The target is a bacterial TonB family protein.

Target sequence: MITIDGKIEGEGVGNRTAVAKIGGGTSGAAPAEKTETIHPEAREERSSRVISRVVASHTGAIRYAYNRELRKNPALRGKIVLTFSISPGGDVTECSVQESEMKWPPLEESLVRMVLNWKFPKIPEGTVTVSYPLVFFPSM

Starting minibinder: NYYGYLFPPPSPESMREFIRMLRRLLRRGNFAEAEEAVEFYREHMDDEEGLRKAERILEEARRRQ

In silico complex, binder last:
């Protein structure tokens, strides 16, 4: 099971980007709707809905990486929270593990490398930082 | 052999997938795994409706045991 409880955090002072939550279990408003920008495209294309859709398109690859590591360590389960930054051009410029219940570097490193190759829709300006949980559960 | 699940964000679809898995475990007699899955759901998913449904299903299965 994967839970997406991510937050979209804009760049620092002066930007019209805001923290957006991509929440698997959060009932609050998605933070992306708090992004103030003069570019409607930025609001739409960096919404929690669009970001979640892009992540969902990579679910197969994420699951494959988990299954590979699960064969090595059947005790692997839990949440890994990734944080990554999306440039206006749609490239991921930074990615790291914010939290990990597994603390299993081979999977964590594989996920980070994967995310760094992702592409998002372009927007006119603004760098958005996302906090995105991935939830993993093994079953016989 | 374990199969690894990766669940999308909480949504009606993700709740249905979880419930489907839970029912499959119970039909196969894997009650311990079913209980573990519900506890995992409680810990990691903020979905009160899904949790309540899962707990009801588990309770019903216990009574038939």
């Amino acid at each position: 099971m994967i839970t997406i409880d991510g937050k979209i955090e804009g760049e620092g002072v002066g930007n019209r980007t805001a923290v957006a939550k991509i929440g698997g279990g959060t009932s609050g408003a998605a933070p992306a709707e708090k992004t103030e920008t003069i570019h409607p495209e930025a609001r739409e294309e960096r919404s929690s809905r669009v970001i979640s859709r892009v992540v969902a398109s990579h679910t197969g690859a994420i699951r494959y990486a988990y299954n590979r590591e699960l064969r090595k360590n059947p005790a692997l389960r839990g949440k890994i929270v990734l944080t990554f930054s999306i440039s206006p051009g749609g490239d991921v410029t930074e990615c790291s593990v914010q939290e990990s219940e597994m603390k299993w570097p081979p999977l964590e490193e594989s996920l980070v490398r994967m995310v760094l190759n992702w592409k998002f829709p372009k927007i006119p300006e603004g760098t958005v930082t996302v906090s995105y949980p991935l939830v993993f559960f093994p079953s016989m | 052999n374990y199969y690894g699940y990766l669940f999308p964000p909480p949504s009606p679809e993700s709740m249905r997938e979880f419930i489907r898995m839970l029912r499959r475990l119970l039909r196969r007699g894997n009650f311990a795994e079913a209980e573990e899955a519900v506890e995992f759901y409680r810990e990691h998913m903020d979905d009160e409706e899904g949790l309540r449904k899962a707990e009801r299903i588990l309770e019903e299965a216990r009574r038939r045991q």

Nothing here is measured in a laboratory: every structure and every outcome is a computed prediction.

## Mutant 1: positions 4, 7 and 45

Glycine 4 to asparagine and phenylalanine 7 to tryptophan alter the binder's strand, and methionine 45 to tyrosine alters a loop. Predicted affinity worsens. Neither the mutant nor the start docks reliably, so contacts cannot explain why. The parent sequence, meaning the best design so far, changes only when a mutant improves on it.

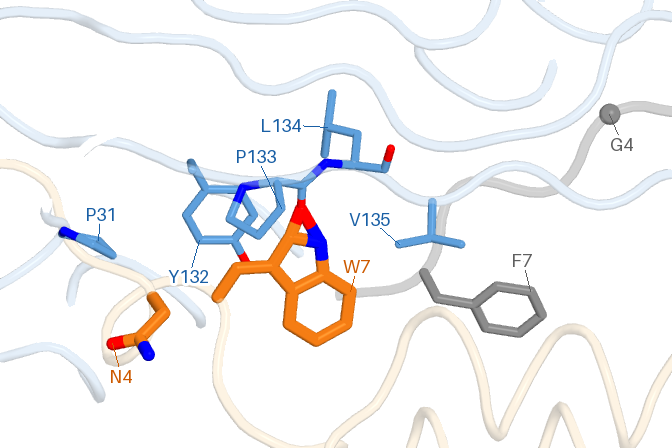
Phenylalanine 7 to tryptophan and glycine 4 to asparagine near target Tyr132 to Val135, with the old binder overlaid on the new pose (old side chains gray, new ones orange, target residues blue). Each close-up shows one of several predicted models, with close polar atoms joined by dashes; the description keeps to bonds found in a majority of the models.

## Mutant 2: position 40

With phenylalanine 40 to glutamine in its second helix, the binder is predicted to underperform the parent sequence. A polar amide replaces an aromatic ring, but there is no dependable pose in which to interpret the change.

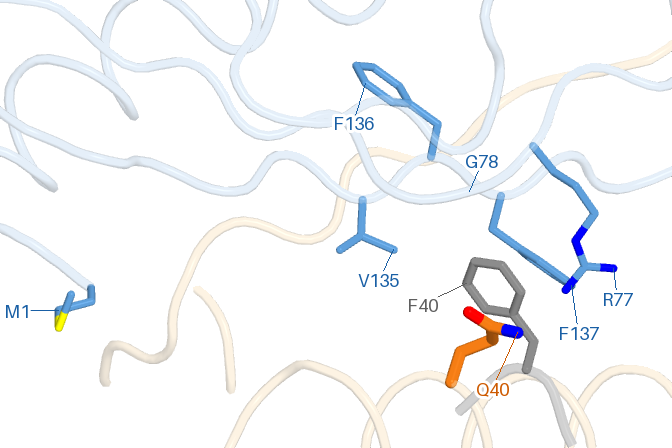
Phenylalanine 40 to glutamine, with target Gly78, Val135 and Phe137.

## Mutant 3: position 3

For tyrosine 3 to glutamate, in the strand, the computed verdict is neutral. Placement remains uncertain with the added negative charge, and the mutation is not kept.

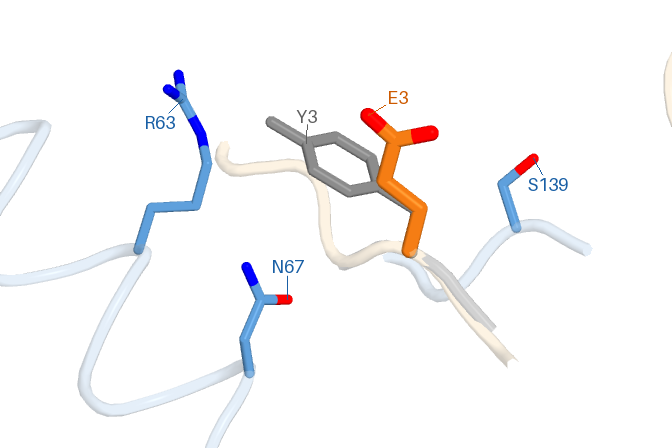
Tyrosine 3 to glutamate, with target Arg63, Asn67 and Ser139.

## Mutant 4: positions 3, 21 and 40

Next come tyrosine 3 to serine, methionine 21 to tryptophan and phenylalanine 40 to glycine, which give looser predicted binding than the parent sequence. They span the strand and both helices, and no trustworthy contacts identify the cause.

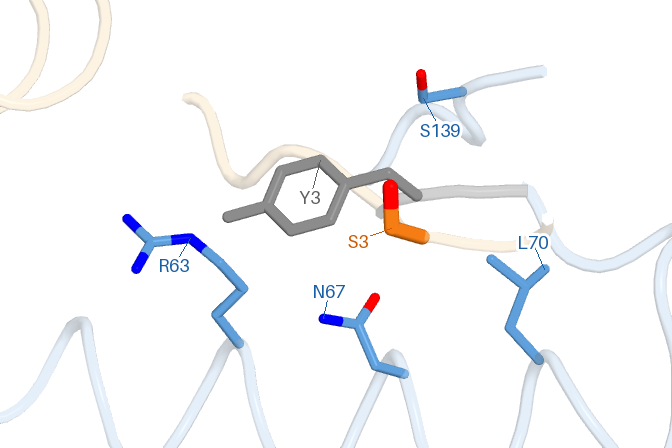
Tyrosine 3 to serine, with target Arg63, Asn67, Leu70 and Ser139.

## Mutant 5: position 7

The phenylalanine 7 to isoleucine mutant, set against the parent sequence, is a weaker predicted binder. This strand residue stays hydrophobic but loses its ring; its partners remain unresolved.

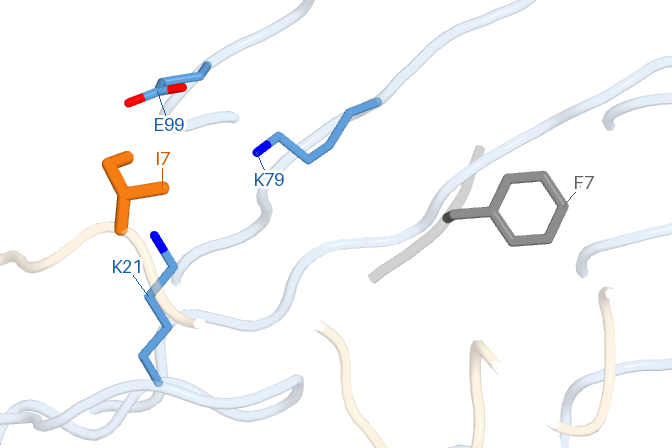
Phenylalanine 7 to isoleucine near target Lys21, Lys79 and Glu99, with the old binder overlaid on the new pose.

## Mutant 6: positions 5, 9 and 45

Tyrosine 5 to phenylalanine in the strand, with proline 9 to threonine and methionine 45 to aspartate in loops, seems to diminish predicted affinity. Again, docking is too uncertain to supply a reason.

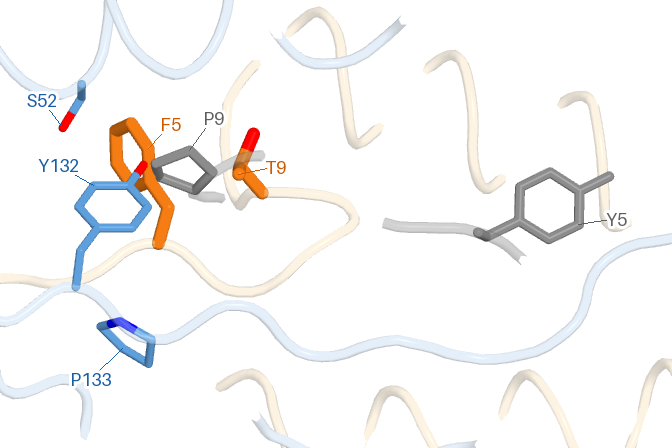
Tyrosine 5 to phenylalanine and proline 9 to threonine near target Ser52, Tyr132 and Pro133, with the old binder overlaid on the new pose.

## Mutant 7: positions 8 and 45

The mutations are proline 8 to leucine and methionine 45 to phenylalanine, both in loops. Predicted affinity improves greatly, and a well-defined complex appears. Binder Leu8 rests against Ala56 on a target helix, while binder Phe45 meets target Gly6 and Val135.

Both side chains plausibly bury nonpolar surface, and removing proline may also free the backbone at the end of the strand. Neither mutation is tested alone, so the gain belongs to the pair. Both enter the parent sequence.

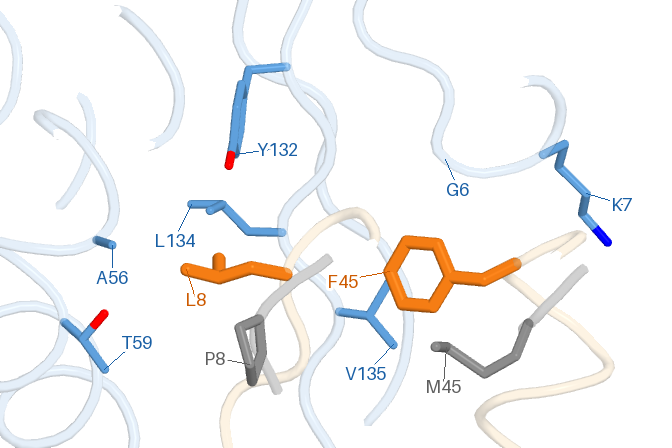
Proline 8 to leucine and methionine 45 to phenylalanine, with target Gly6, Ala56 and Val135.

## Mutant 8: positions 6 and 7

With leucine 6 to tyrosine and phenylalanine 7 to histidine in place, the binder is predicted to fall far below the parent sequence. In the parent's strand, Leu6 nestles among target Thr59, Ile62, Arg63, Leu134 and Phe136. Binder Phe7 lies against target Val135 and Phe137 and makes a backbone hydrogen bond with Val135. The mutant no longer docks reliably, suggesting that these largely hydrophobic sites suit the more polar pair poorly.

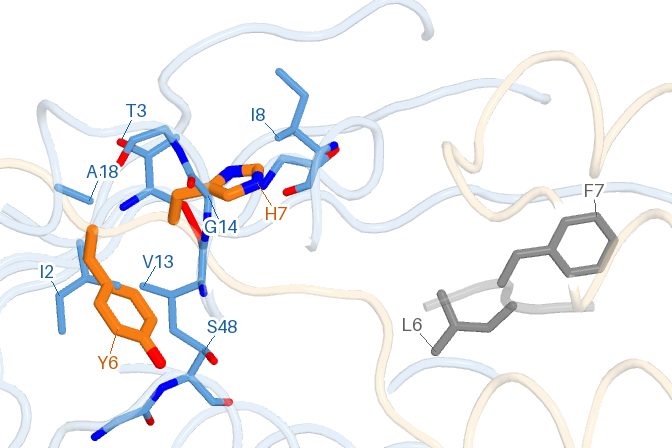
Leucine 6 to tyrosine and phenylalanine 7 to histidine, overlaid on the earlier pose, with target Ile2, Ile8 and Val13.

## Mutant 9: position 11

Serine 11 to leucine is evaluated next, and the modelled binding is far looser than that of the parent sequence. Neither version of this loop residue touches the target consistently. The pose changes, but local contacts do not explain the loss.

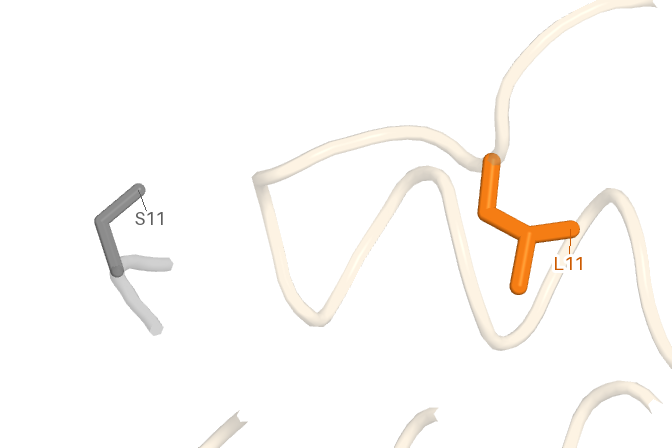
Serine 11 to leucine, with the old binder overlaid on the new pose and no target residue near enough to draw.

## Mutant 10: positions 36 and 40

The mutant carrying glutamate 36 to asparagine and phenylalanine 40 to tyrosine is a much weaker predicted binder. In the binder's second helix, Glu36 forms a salt bridge with target Arg77 and leans on target Phe137; neutral Asn36 loses the bridge and only grazes the ring. Binder Tyr40 keeps the packing against target Val135 and Phe137 and adds hydrogen bonds to the target backbone at Gly78 and Phe136. These bonds apparently fail to offset the lost charge pair and packing.

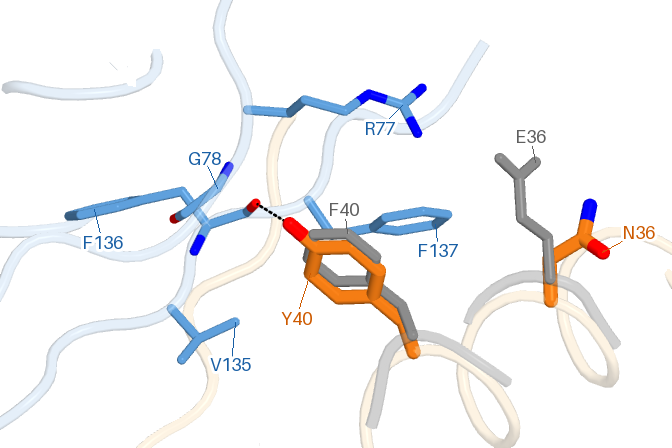
Phenylalanine 40 to tyrosine and glutamate 36 to asparagine, with target Arg77, Gly78, Phe136 and Phe137.

## Mutant 11: position 8

For leucine 8 to methionine, the computed verdict is strongly unfavorable. Where leucine touches only target Ala56, the longer methionine also reaches target Val55, Tyr132 and Leu134. However, the neighboring binder Phe7 loses its packing against target Val135 and Phe137. The extra reach may therefore come at the expense of a more valuable contact.

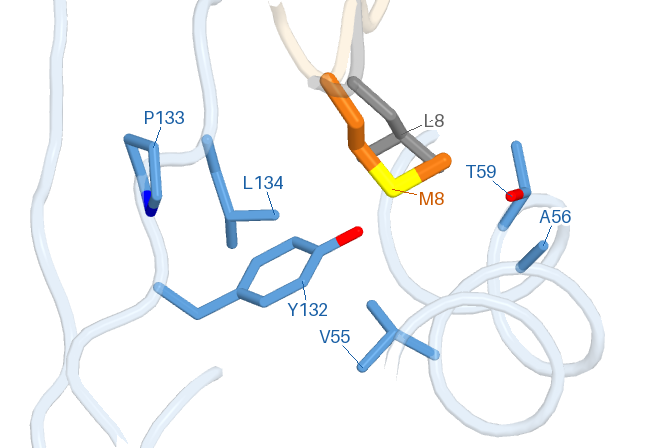
Leucine 8 to methionine, with target Val55, Ala56, Tyr132 and Leu134.

## Mutant 12: positions 9, 37 and 40

Proline 9 to isoleucine, alanine 37 to valine and phenylalanine 40 to methionine seem to diminish predicted affinity sharply. Binder residue 9 stays on target Tyr132 and Pro133 but trades target Ile4 for Ile22. In the binder's second helix, residue 37 leaves target Phe137, and residue 40 gives up target Gly78 and Val135. Poorer helix packing is a plausible cause, as is the loss of proline's rigidity.

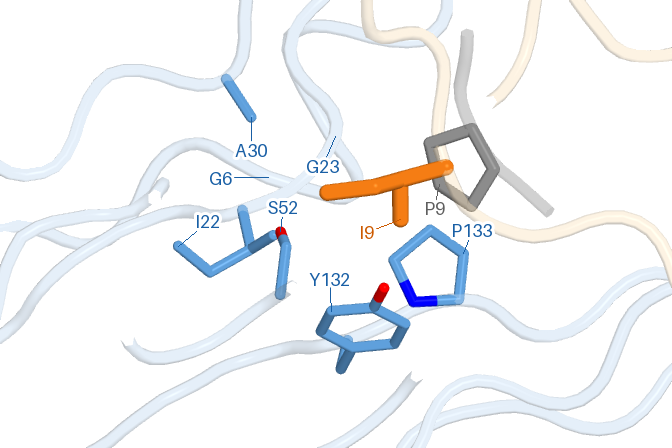
Proline 9 to isoleucine, with target Ile22, Tyr132 and Pro133.

## Mutant 13: position 44

The mutation is histidine 44 to asparagine, at the end of the second helix. Predicted affinity worsens. Histidine contacts target Lys79 and Val135 and hydrogen-bonds to target Glu101. Asparagine retains only Val135, probably because it is too small to span the site.

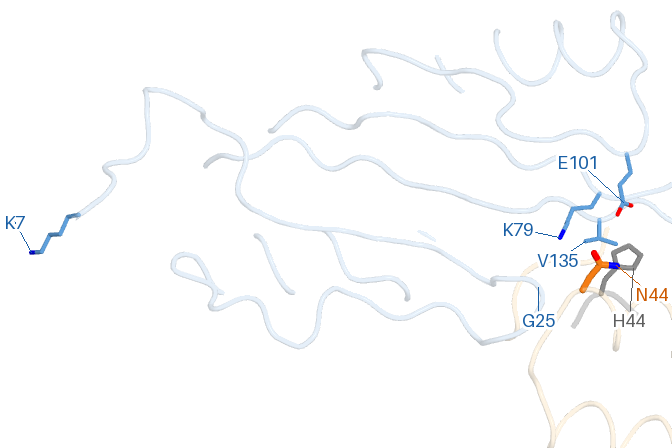
Histidine 44 to asparagine, with target Lys79, Glu101 and Val135.

## Mutant 14: position 46

With aspartate 46 to asparagine in place, the binder roughly matches the parent sequence in predicted affinity. This loop residue still touches target Lys7 but loses its backbone hydrogen bond with target Gly6. Neither that bond nor the charge appears essential, and aspartate stays.

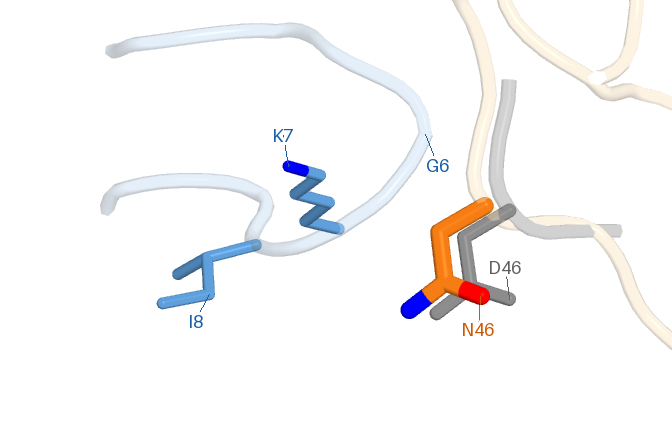
Aspartate 46 to asparagine, with target Gly6, Lys7 and Ile8.

## Mutant 15: position 2

For tyrosine 2 to isoleucine, just before the strand, the computed verdict is favorable. Isoleucine preserves the contacts with target Leu70, Pro74 and Met140 and adds Pro138. A compact, branched side chain may fit this nonpolar patch better than a flat ring. Ile2 joins the parent sequence.

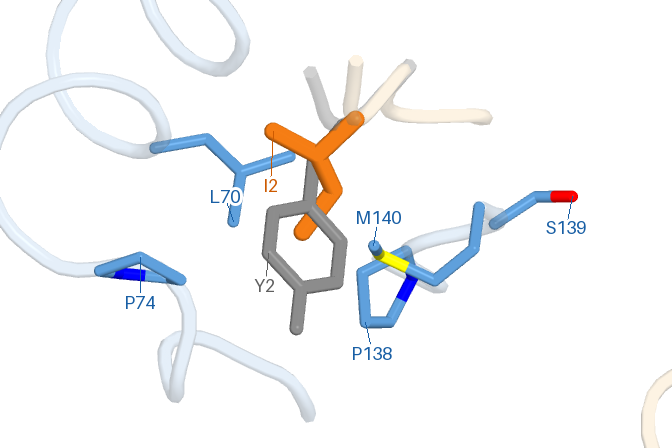
Tyrosine 2 to isoleucine, with target Leu70, Pro74, Pro138 and Met140.

## Mutant 16: positions 3, 33 and 37

Now consider tyrosine 3 to glutamate, glutamate 33 to aspartate and alanine 37 to glycine, which give tighter predicted binding than the parent sequence. Binder residue 3 exchanges a hydrogen bond to target Arg63 for a salt bridge, and binder Gly4 and Tyr5 also engage that arginine. In the binder's second helix, Asp33 keeps the hydrogen bonds to target Ser139 and Met140, while Gly37 retains little of alanine's contact with target Phe137.

The salt bridge is an attractive explanation, but Glu3 alone is neutral in the poorly docked background of mutant 3, so its share is unknown. Binder His44 also loses its bond to target Glu101, suggesting that this bond is dispensable. All three mutations are carried forward.

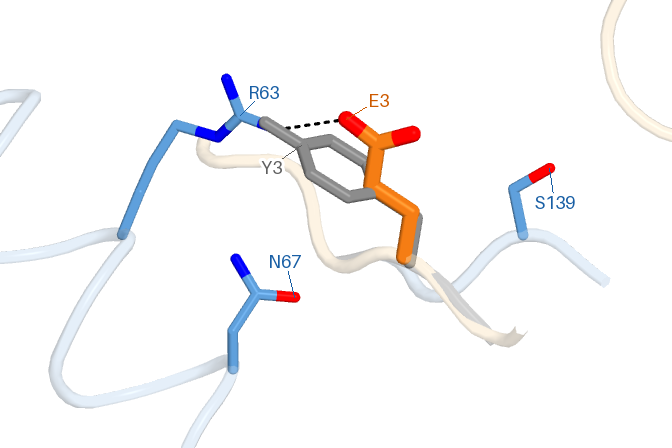
Tyrosine 3 to glutamate, with target Arg63, Asn67 and Ser139.

## Mutant 17: positions 9 and 46

The mutant with proline 9 to leucine and aspartate 46 to glutamine is a far weaker predicted binder than the parent sequence. Binder residue 9 moves from target Ile4, Tyr132 and Pro133 to Val135, and binder residue 46 releases target Lys7. Binder Phe7 again loses its packing, so proline may help hold the adjoining strand in position, although the two mutations cannot be separated.

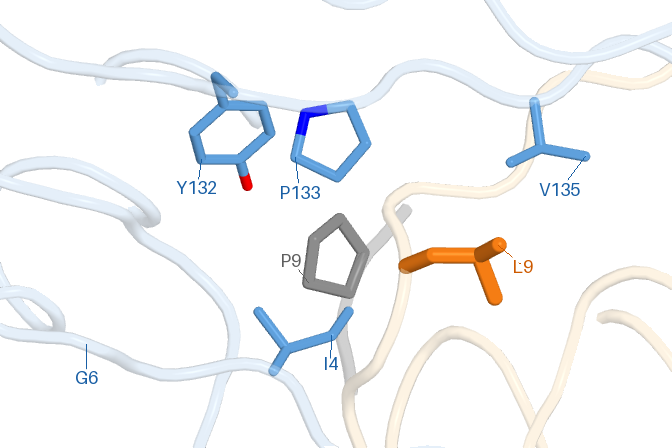
Proline 9 to leucine, with target Ile4, Tyr132, Pro133 and Val135.

## Mutant 18: positions 4, 6 and 9

Glycine 4 to leucine, leucine 6 to threonine and proline 9 to tryptophan seem to diminish predicted affinity severely. No reliable pose survives. In the parent sequence, the Gly4 backbone hydrogen-bonds to target Arg63 and Asn67, Leu6 fills a hydrophobic site, and Pro9 sits against target Tyr132 and Pro133. The mutations may crowd positions 4 and 9 while underfilling the site at position 6.

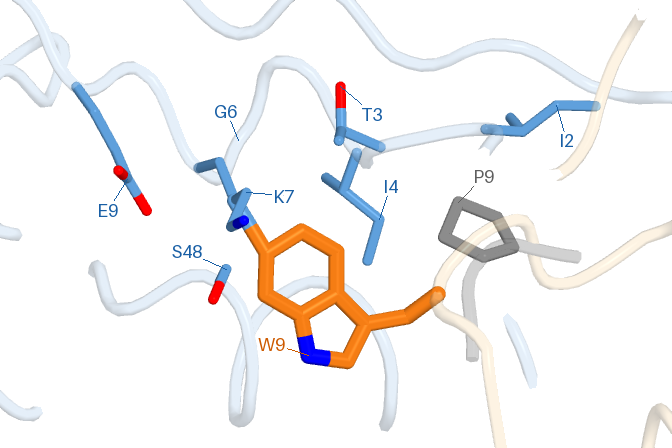
Proline 9 to tryptophan, with target Ile2, Ile4, Gly6 and Lys7.

## Mutant 19: position 7

The mutation is phenylalanine 7 to tryptophan. Predicted affinity worsens. Tryptophan keeps the backbone bond and packing with target Val135 but loses target Phe137. Although binder Tyr5 picks up a contact with Phe137, the larger ring appears to fit less well.

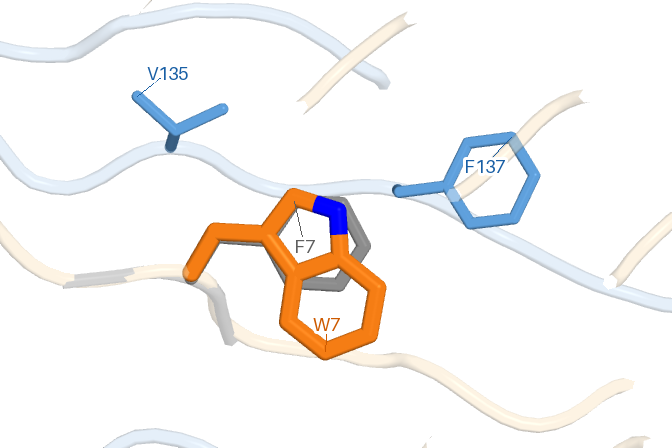
Phenylalanine 7 to tryptophan, with target Val135 and Phe137.

## What the target wants from a binder

The best design is mutant 16, predicted to bind far better than the start. It carries the new residues Ile2, Glu3, Leu8, Asp33, Gly37 and Phe45.

Final sequence: NIEGYLFLPPSPESMREFIRMLRRLLRRGNFADAEEGVEFYREHFDDEEGLRKAERILEEARRRQ

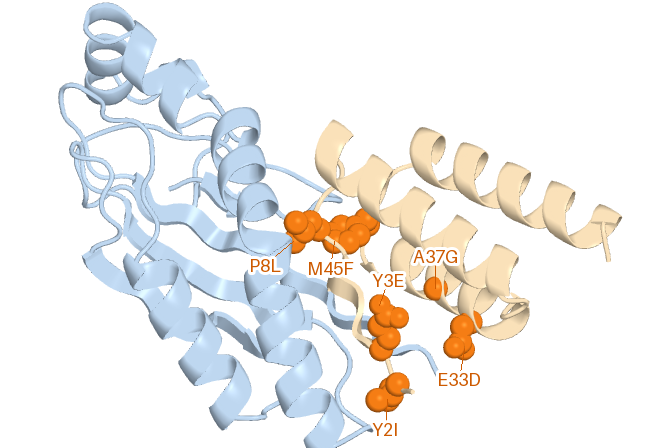
The final complex, with the target pale blue, the binder pale orange and side chains that differ from the start as orange spheres.

The predictions favor a binder strand that pairs through its backbone with target Val135, Phe137 and Ser139. In and around that strand, they favor closely fitting nonpolar residues: Ile2 by target Leu70 and Pro138, Leu6 between the target's helix and strand, Phe7 over target Val135 and Phe137, Leu8 by target Val55 and Ala56, and Pro9 by target Tyr132 and Pro133. Binder Phe40, His44 and Phe45 add further rings around target Val135.

The favored polar arrangement places acidic residues at binder positions 3 and 36, opposite target Arg63 and Arg77, with a small Gly4 and a hydrogen-bonding Asp33. Binder Glu13 also pairs with target Arg53, though its contribution is untested.

Single mutations argue against tryptophan or isoleucine at binder position 7, methionine at 8, leucine at 11 and asparagine at 44, and against glutamine at 40 in the starting design. Combined mutations warn, less directly, against replacing binder Gly4, Leu6, Pro9 or Glu36. Added contacts alone do not ensure a gain: every mutant that lifts binder residue 7 off target Phe137 is predicted to bind more weakly.